Designing a minibinder against UPF0122 protein GX733_07150

The target is UPF0122 protein GX733_07150 from Tissierellia bacterium.

Target sequence: MIKREMAGYYMDFYSALLTPKQREVLSLYVQEDLTLSEIAEDANVTRQGVHDVLRRALDKLEFYERHLGMVAQYHRQREMAFALRKTLSTESLRPESRQALEAFLKEWEE

Starting binder: MTKQEQFLEMVDEEIERLTRLIELAEMIRKDTGGNKEASEFIELLKKRREQAYKAKGVEVDED

Structure prediction before any mutation:
């Protein structure tokens, strides 16, 4: 099961693939830091209903990460992008190549 | 739109993004005479694109 603090990274990539209810419950749990009881009150549903929705949402995030790996790869790609920038910081590049490098590195800017 | 269709659209967008990034990195590699970091990054991105193509066969739950 994905830890609460890691679920935010998975939501950044996969939230569009969740149902509206799954997104709502997960956002309240992860981003608003509400308890299951507080979410149940807010959504006018039972605490068990909230738990079931939340568990299914987290299971779906884990499924997508297993098959797509976007969270795991983002960190690796960002580290490689920083290494590339450093290596090329003193290189004499043609203007097109300098622009390409800047456009390329922008992909991993926070 | 179904979850399967949303998933495939997301995968297609990732493939297009990776293709553009590979093209940019190839320009950099060529201009630098085969810079090692650029070459390794291109290899990583190409492997990611292959993984994305394979993911198109994944069946997702609609609910």
């Amino acid at each position: 099961m994905i830890k609460r603090e890691m679920a935010g990274y998975y939501m950044d990539f996969y939230s569009a693939l969740l149902t509206p209810k799954q997104r709502e419950v997960l956002s309240l749990y992860v981003q608003e830091d509400l308890t299951l009881s507080e979410i149940a009150e807010d959504a006018n549903v039972t605490r068990q209903g909230v738990h079931d929705v939340l568990r299914r949402a987290l299971d779906k995030l884990e499924f997508y990460e297993r098959h797509l790996g976007m969270v795991a790869q983002y960190h690796r790609q960002r580290e490689m992008a920083f290494a590339l920038r450093k290596t090329l910081s003193t290189e004499s590049l043609r203007p097109e190549s300098r622009q390409a490098l800047e456009a390329f590195l922008k992909e991993w800017e926070e | 739109m179904t979850k399967q269709e949303q998933f495939l659209e997301m995968v297609d967008e990732e493939i297009e993004r990776l293709t553009r990034l590979i093209e940019l990195a190839e320009m950099i590699r060529k201009d630098t005479g085969g810079n090692k970091e650029a070459s390794e990054f291109i290899e990583l991105l190409k492997k990611r694109r292959e993984q994305a193509y394979k993911a198109k066969g994944v069946e997702v739950d609609e609910d």

All structures and binding effects here are computed, and only experiments could confirm them.

Round 1. What happens when the binder's Glu37 goes to Thr and Glu59 to Asp?

Result: The pair is predicted to be harmless, but without a gain the starting design remains the incumbent. In helix 2, Thr37 keeps target Leu84, adds Ala83 and hydrogen bonds to Thr87, which Glu37 simply rested against. Loop position 59 only grazes target Phe63 either way.

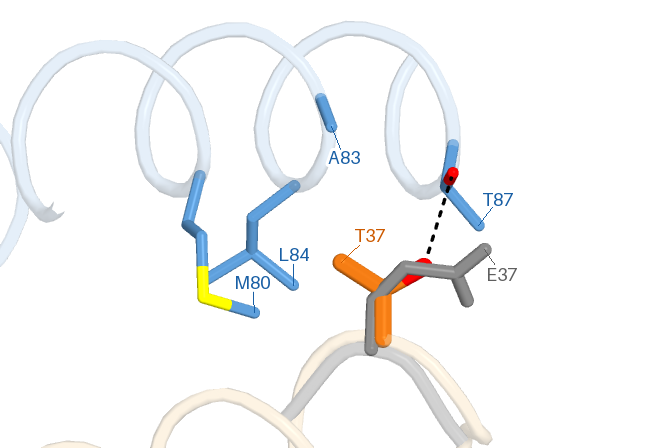
Glu37 to Thr near target Met80, Ala83, Leu84 and Thr87, with the old side chain gray, the new orange and target residues blue. The close-ups each come from a single predicted structure, whose polar contacts are dashed; the text goes by what most predictions agree on, which may be fewer bonds.

Round 2. How about Gln6 to His and Asp31 to Tyr, both in helix 1?

Result: Predicted binding hardly moves, so neither is kept. His6 settles closer to target Ala16 and Leu17. Tyr31 gains target Leu101 but gives up the aspartate's salt bridge to Arg94 and hydrogen bonds to Ser97 and the Arg94 backbone. Gains and losses may cancel.

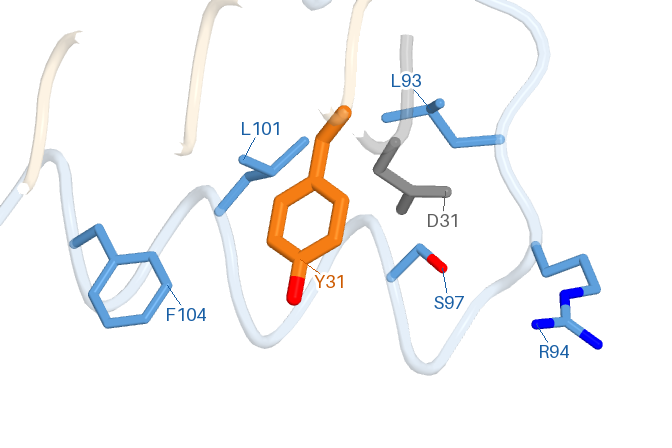
Asp31 to Tyr, with target Arg94, Ser97 and Leu101.

Round 3. What does Glu62 to His do in the binder's tail?

Result: It is predicted to be harmless, and the incumbent stays. Glu62 has no lasting target contact and histidine merely brushes target Lys60, so little seems to be at stake.

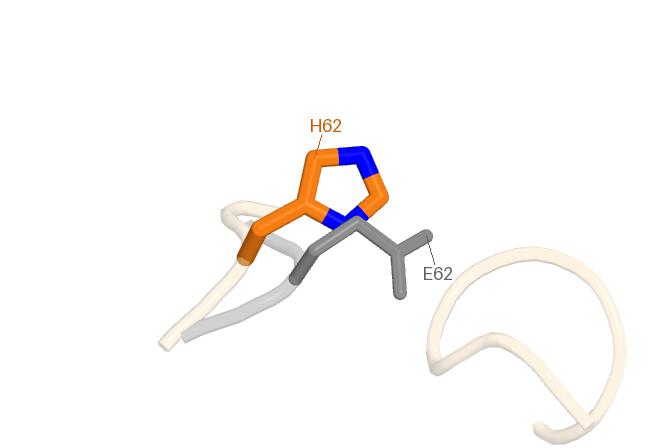
Glu62 to His, with no target residue near enough to draw.

Round 4. What follows from Leu44 to His with Asp61 to Glu?

Result: This design is expected to be a stronger binder and becomes the incumbent. In helix 2, His44 retains leucine's contacts with target Arg76, Gln77 and Met80, while its polar ring adds a hydrogen bond to Gln77. In the tail, the longer Glu61 reaches a salt bridge with target Arg56. Either swap could account for the gain.

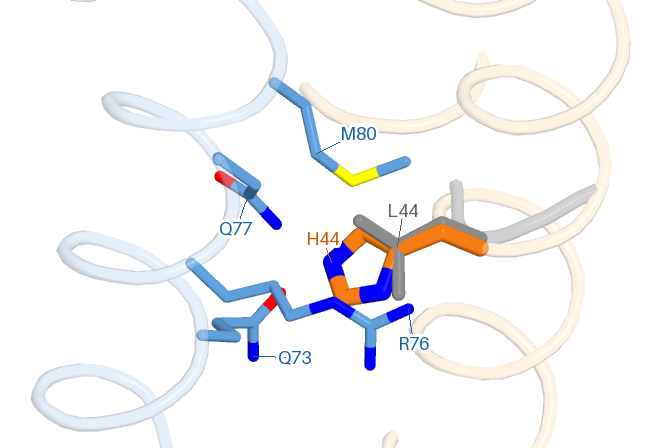
Leu44 to His, with target Gln73, Arg76, Gln77 and Met80.

Round 5. How does Ala55 to Gln fare in helix 2?

Result: The swap is predicted to be harmless and is set aside. Glutamine hydrogen bonds to the backbone of target His67 and Leu68, which alanine scarcely reaches. Binder Arg17, however, loses its salt bridge to target Glu107, perhaps offsetting this.

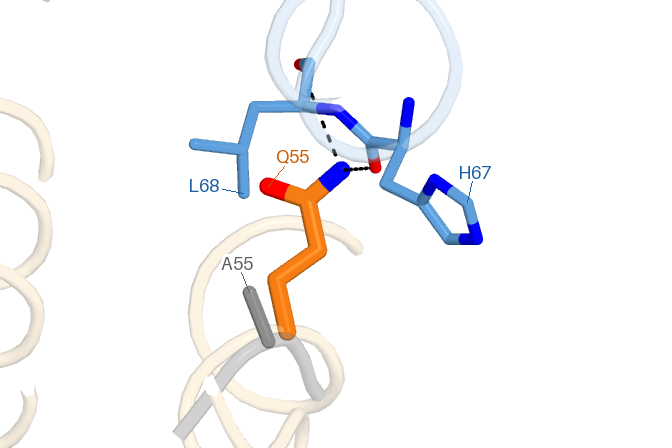
Ala55 to Gln beside target His67 and Leu68.

Round 6. And Leu45 to Lys, on the same helix?

Result: A weaker binder is expected, so Leu45 stays. Leucine lies against target Phe104, whereas lysine hydrogen bonds to Gln73 and Gln77 instead. Those bonds apparently cannot repay the lost hydrophobic contact and the cost of bringing a charge into the interface.

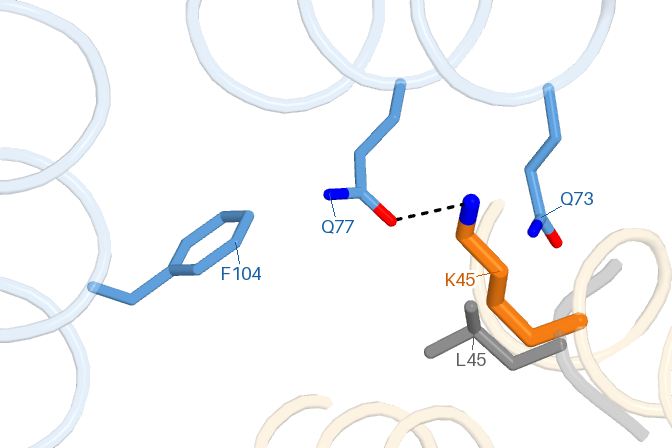
Leu45 to Lys, with target Gln73, Gln77 and Phe104.

Round 7. What comes of Ala38 to Ser, also in helix 2?

Result: It is predicted to be harmful and is dropped. Serine presses against target Leu84, which alanine only skims. A hydroxyl may be poorly suited to that oily neighbor, though binder Arg17 and Leu21 also lose packing against target Glu107.

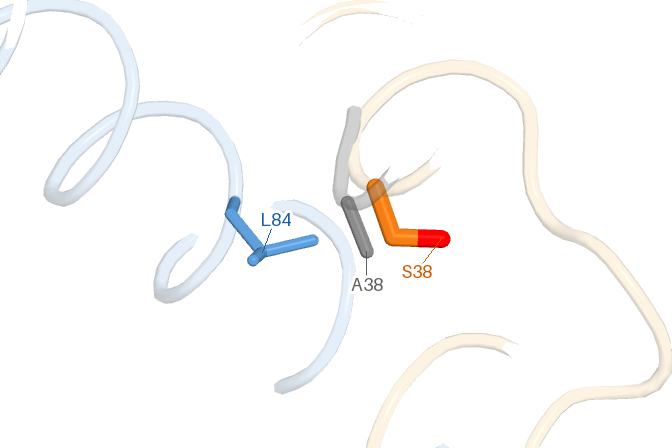
Ala38 to Ser beside target Leu84.

Round 8. What if helix 1 takes Lys3 to Leu and Leu21 to Tyr?

Result: Binding is expected to be similar, and the incumbent holds. Leu3 still meets target Leu17 but cannot make lysine's hydrogen bond to the Leu18 backbone. Tyr21 loses target Glu107 yet keeps Phe104 and Trp108, aromatic partners that may matter more.

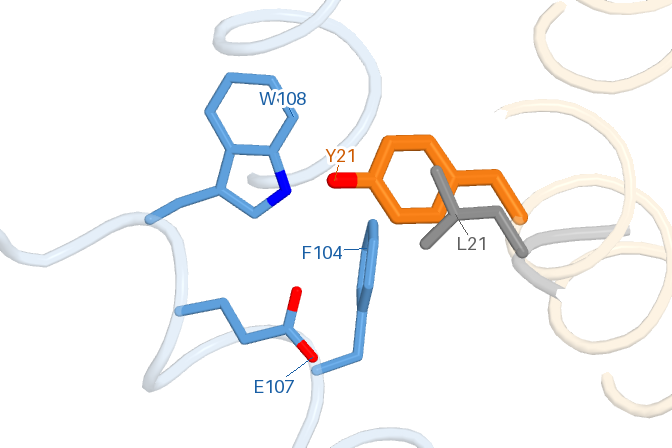
Leu21 to Tyr, with target Phe104, Glu107 and Trp108.

Round 9. One turn along, what does Leu24 to Met do?

Result: The swap is predicted to be harmless and is not adopted. Methionine keeps target Ala103 and Phe104 while letting go of Ala100, suggesting that either hydrophobic side chain can cover this patch.

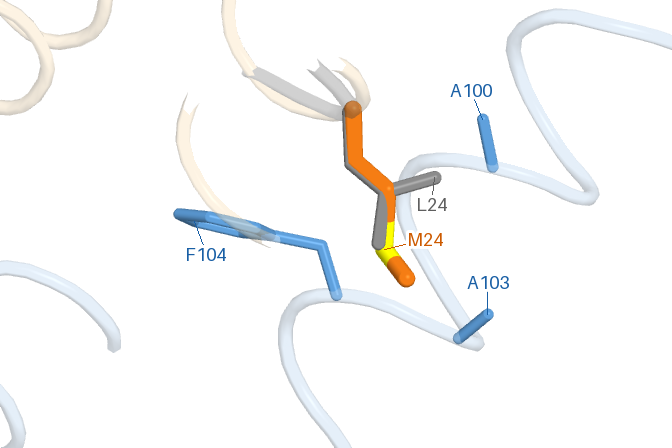
Leu24 to Met, with target Ala100, Ala103 and Phe104.

Round 10. How does helix 2 respond to Glu40 to Leu?

Result: No real change in binding is predicted, so Glu40 remains. Both side chains only graze target Met80, probably too lightly for a hydrophobic group to pay off.

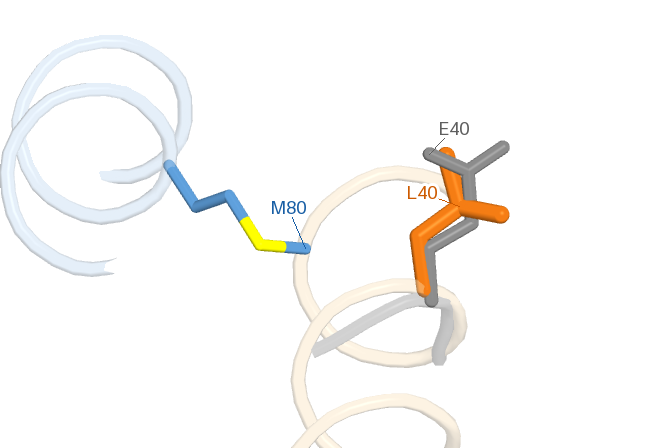
Glu40 to Leu near target Met80.

Round 11. What about Leu21 to Tyr together with Ala25 to Trp?

Result: The pair is predicted to be harmful and is discarded. Tyr21 keeps target Phe104 and Trp108, adds Gln77 and hydrogen bonds to Glu107. Where Ala25 meets only target Phe104, Trp25 also reaches Leu84, Leu88 and Leu101. Since Tyr21 is tolerated in round 8, suspicion falls on tryptophan's bulk, alone or combined with the tyrosine.

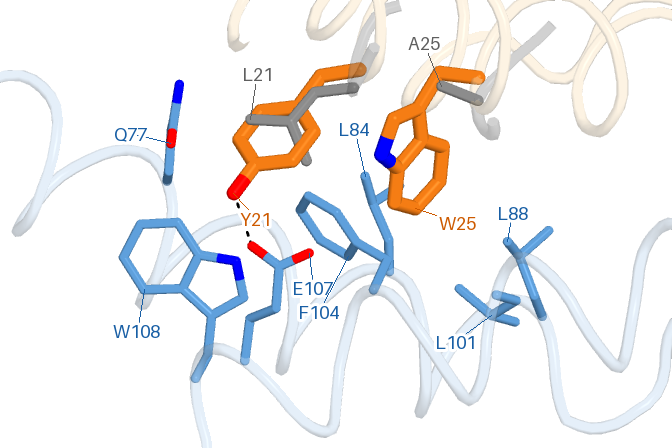
Leu21 to Tyr and Ala25 to Trp, with target Leu84, Leu88, Leu101, Phe104 and Trp108.

Round 12. Where does Glu14 to Gln, in helix 1, lead?

Result: A comparable binder is expected, leaving the incumbent in place. Glutamine preserves the contact with target Met70 and adds a hydrogen bond to Gln73, which may simply replace one with water.

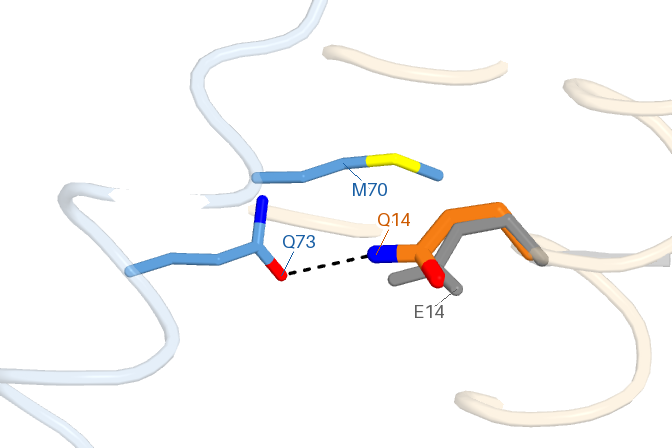
Glu14 to Gln, with target Met70 and Gln73.

Round 13. What is the effect of His44 to Arg?

Result: The variant is expected to be a weaker binder, so His44 stays. Arginine loses the hydrogen bond to target Gln77 and puts its positive charge near target Arg76, making repulsion a likely contributor.

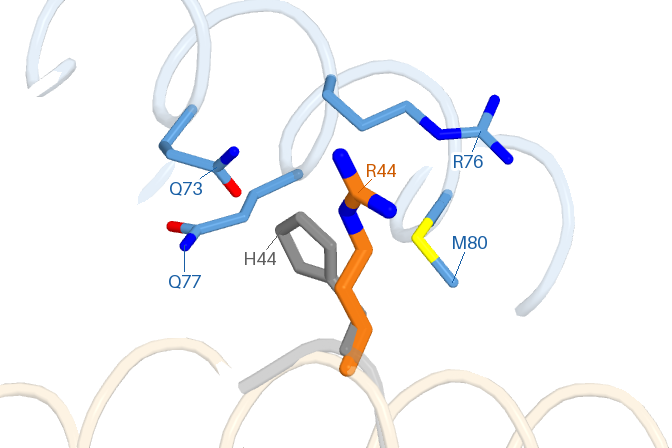
His44 to Arg, with target Arg76, Gln77 and Met80.

Round 14. How do Met10 to Ser and Glu14 to Trp fare in helix 1?

Result: Together they are predicted to be harmful, and neither is kept. Met10 nestles among target Tyr14, Leu17 and Met70, a patch that small, polar serine largely vacates. Binder Trp14 keeps target Met70, adds Phe13 and hydrogen bonds to Gln73. The uncovered patch is a plausible cause, but the swaps are not tested separately.

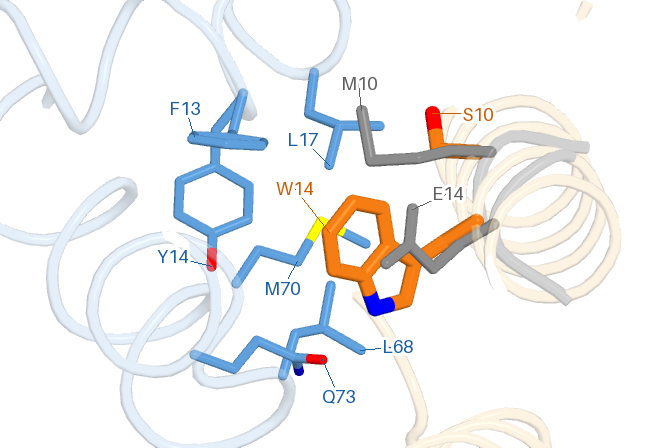
Met10 to Ser and Glu14 to Trp, with target Phe13, Tyr14, Leu17, Met70 and Gln73.

Round 15. And Met10 to Phe?

Result: The swap is predicted to be helpful and joins the incumbent. Phenylalanine keeps target Tyr14, Leu17 and Met70 and adds Leu68, although binder Phe7 loses that contact. A broad, rigid ring probably fills this hydrophobic site better than flexible methionine.

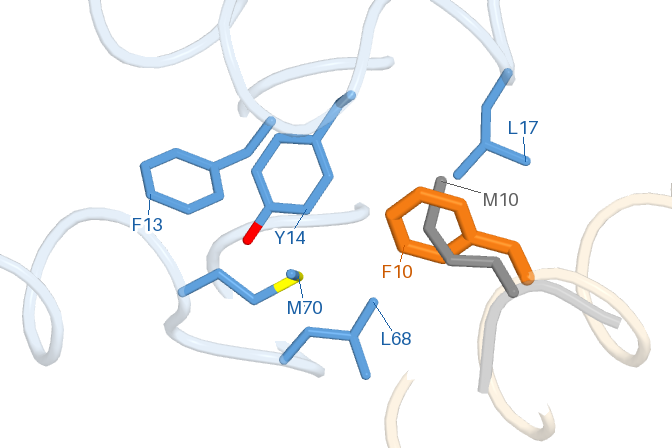
Met10 to Phe, with target Tyr14, Leu17, Leu68 and Met70.

Round 16. What do Asn35 to Leu and Glu40 to Ile bring?

Result: They are predicted to be harmless but are not carried forward. From the loop, Leu35 leans on target Thr87 and Leu88, which asparagine hardly reaches, while position 40 again just brushes target Met80. The contacts do not explain why the added packing earns nothing.

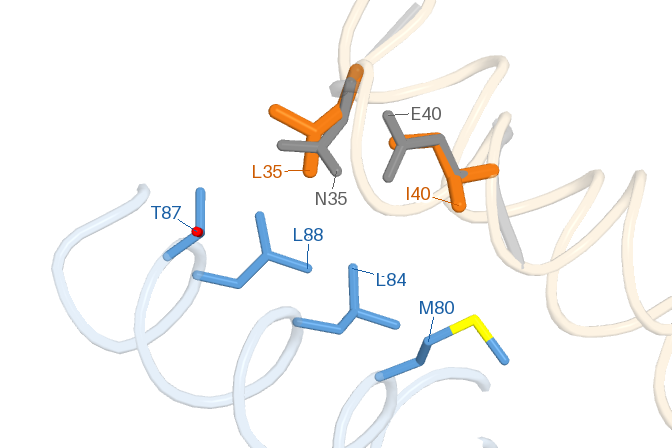
Asn35 to Leu and Glu40 to Ile, with target Met80, Thr87 and Leu88.

Round 17. What happens with Ile28 to Val and Leu45 to Ile?

Result: Expected binding is about level, and the incumbent stands. Val28 keeps target Leu101 and adds Ala100, while Ile45 keeps target Phe104. Preserving hydrophobic character seems sufficient here.

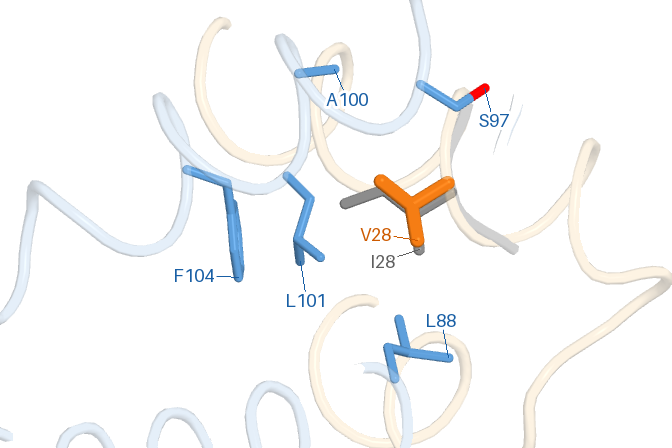
Ile28 to Val, with target Ala100, Leu101 and Phe104.

The best design overall carries Met10 to Phe, Leu44 to His and Asp61 to Glu. Its interface is modelled with confidence, and it is expected to be a far stronger binder than the start.

Final binder: MTKQEQFLEFVDEEIERLTRLIELAEMIRKDTGGNKEASEFIEHLKKRREQAYKAKGVEVEED

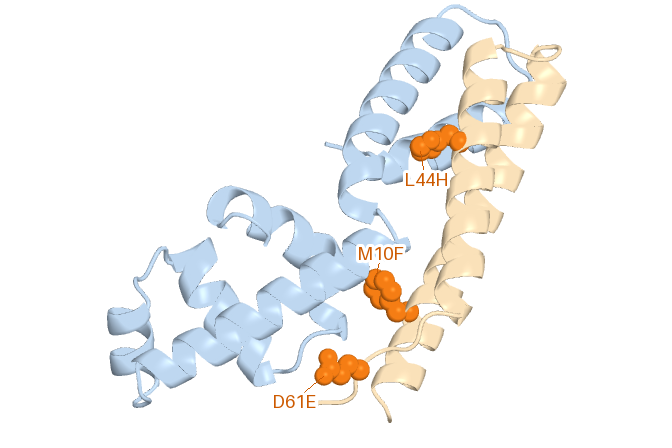
The final complex, with the target pale blue, the binder pale orange and side chains that differ from the start as orange spheres.

So what does this target want? The predictions favor a large hydrophobic side chain at binder position 10, with phenylalanine the best tried against target Tyr14, Leu17, Leu68 and Met70. They also favor keeping binder positions 21, 24, 25, 28, 41 and 45 hydrophobic around target Leu101, Phe104 and Trp108, with alanine at binder positions 25 and 38. For polar contacts, they favor the pairing of binder His44, hydrogen bonded to target Gln77, and binder Glu61, reaching target Arg56.

They argue against a positive charge at binder position 44 or 45, serine at 38 and, less certainly, serine at 10 or tryptophan at 25. Extra hydrogen bonds or contacts do not reliably strengthen predicted binding, so each must be weighed against what it displaces.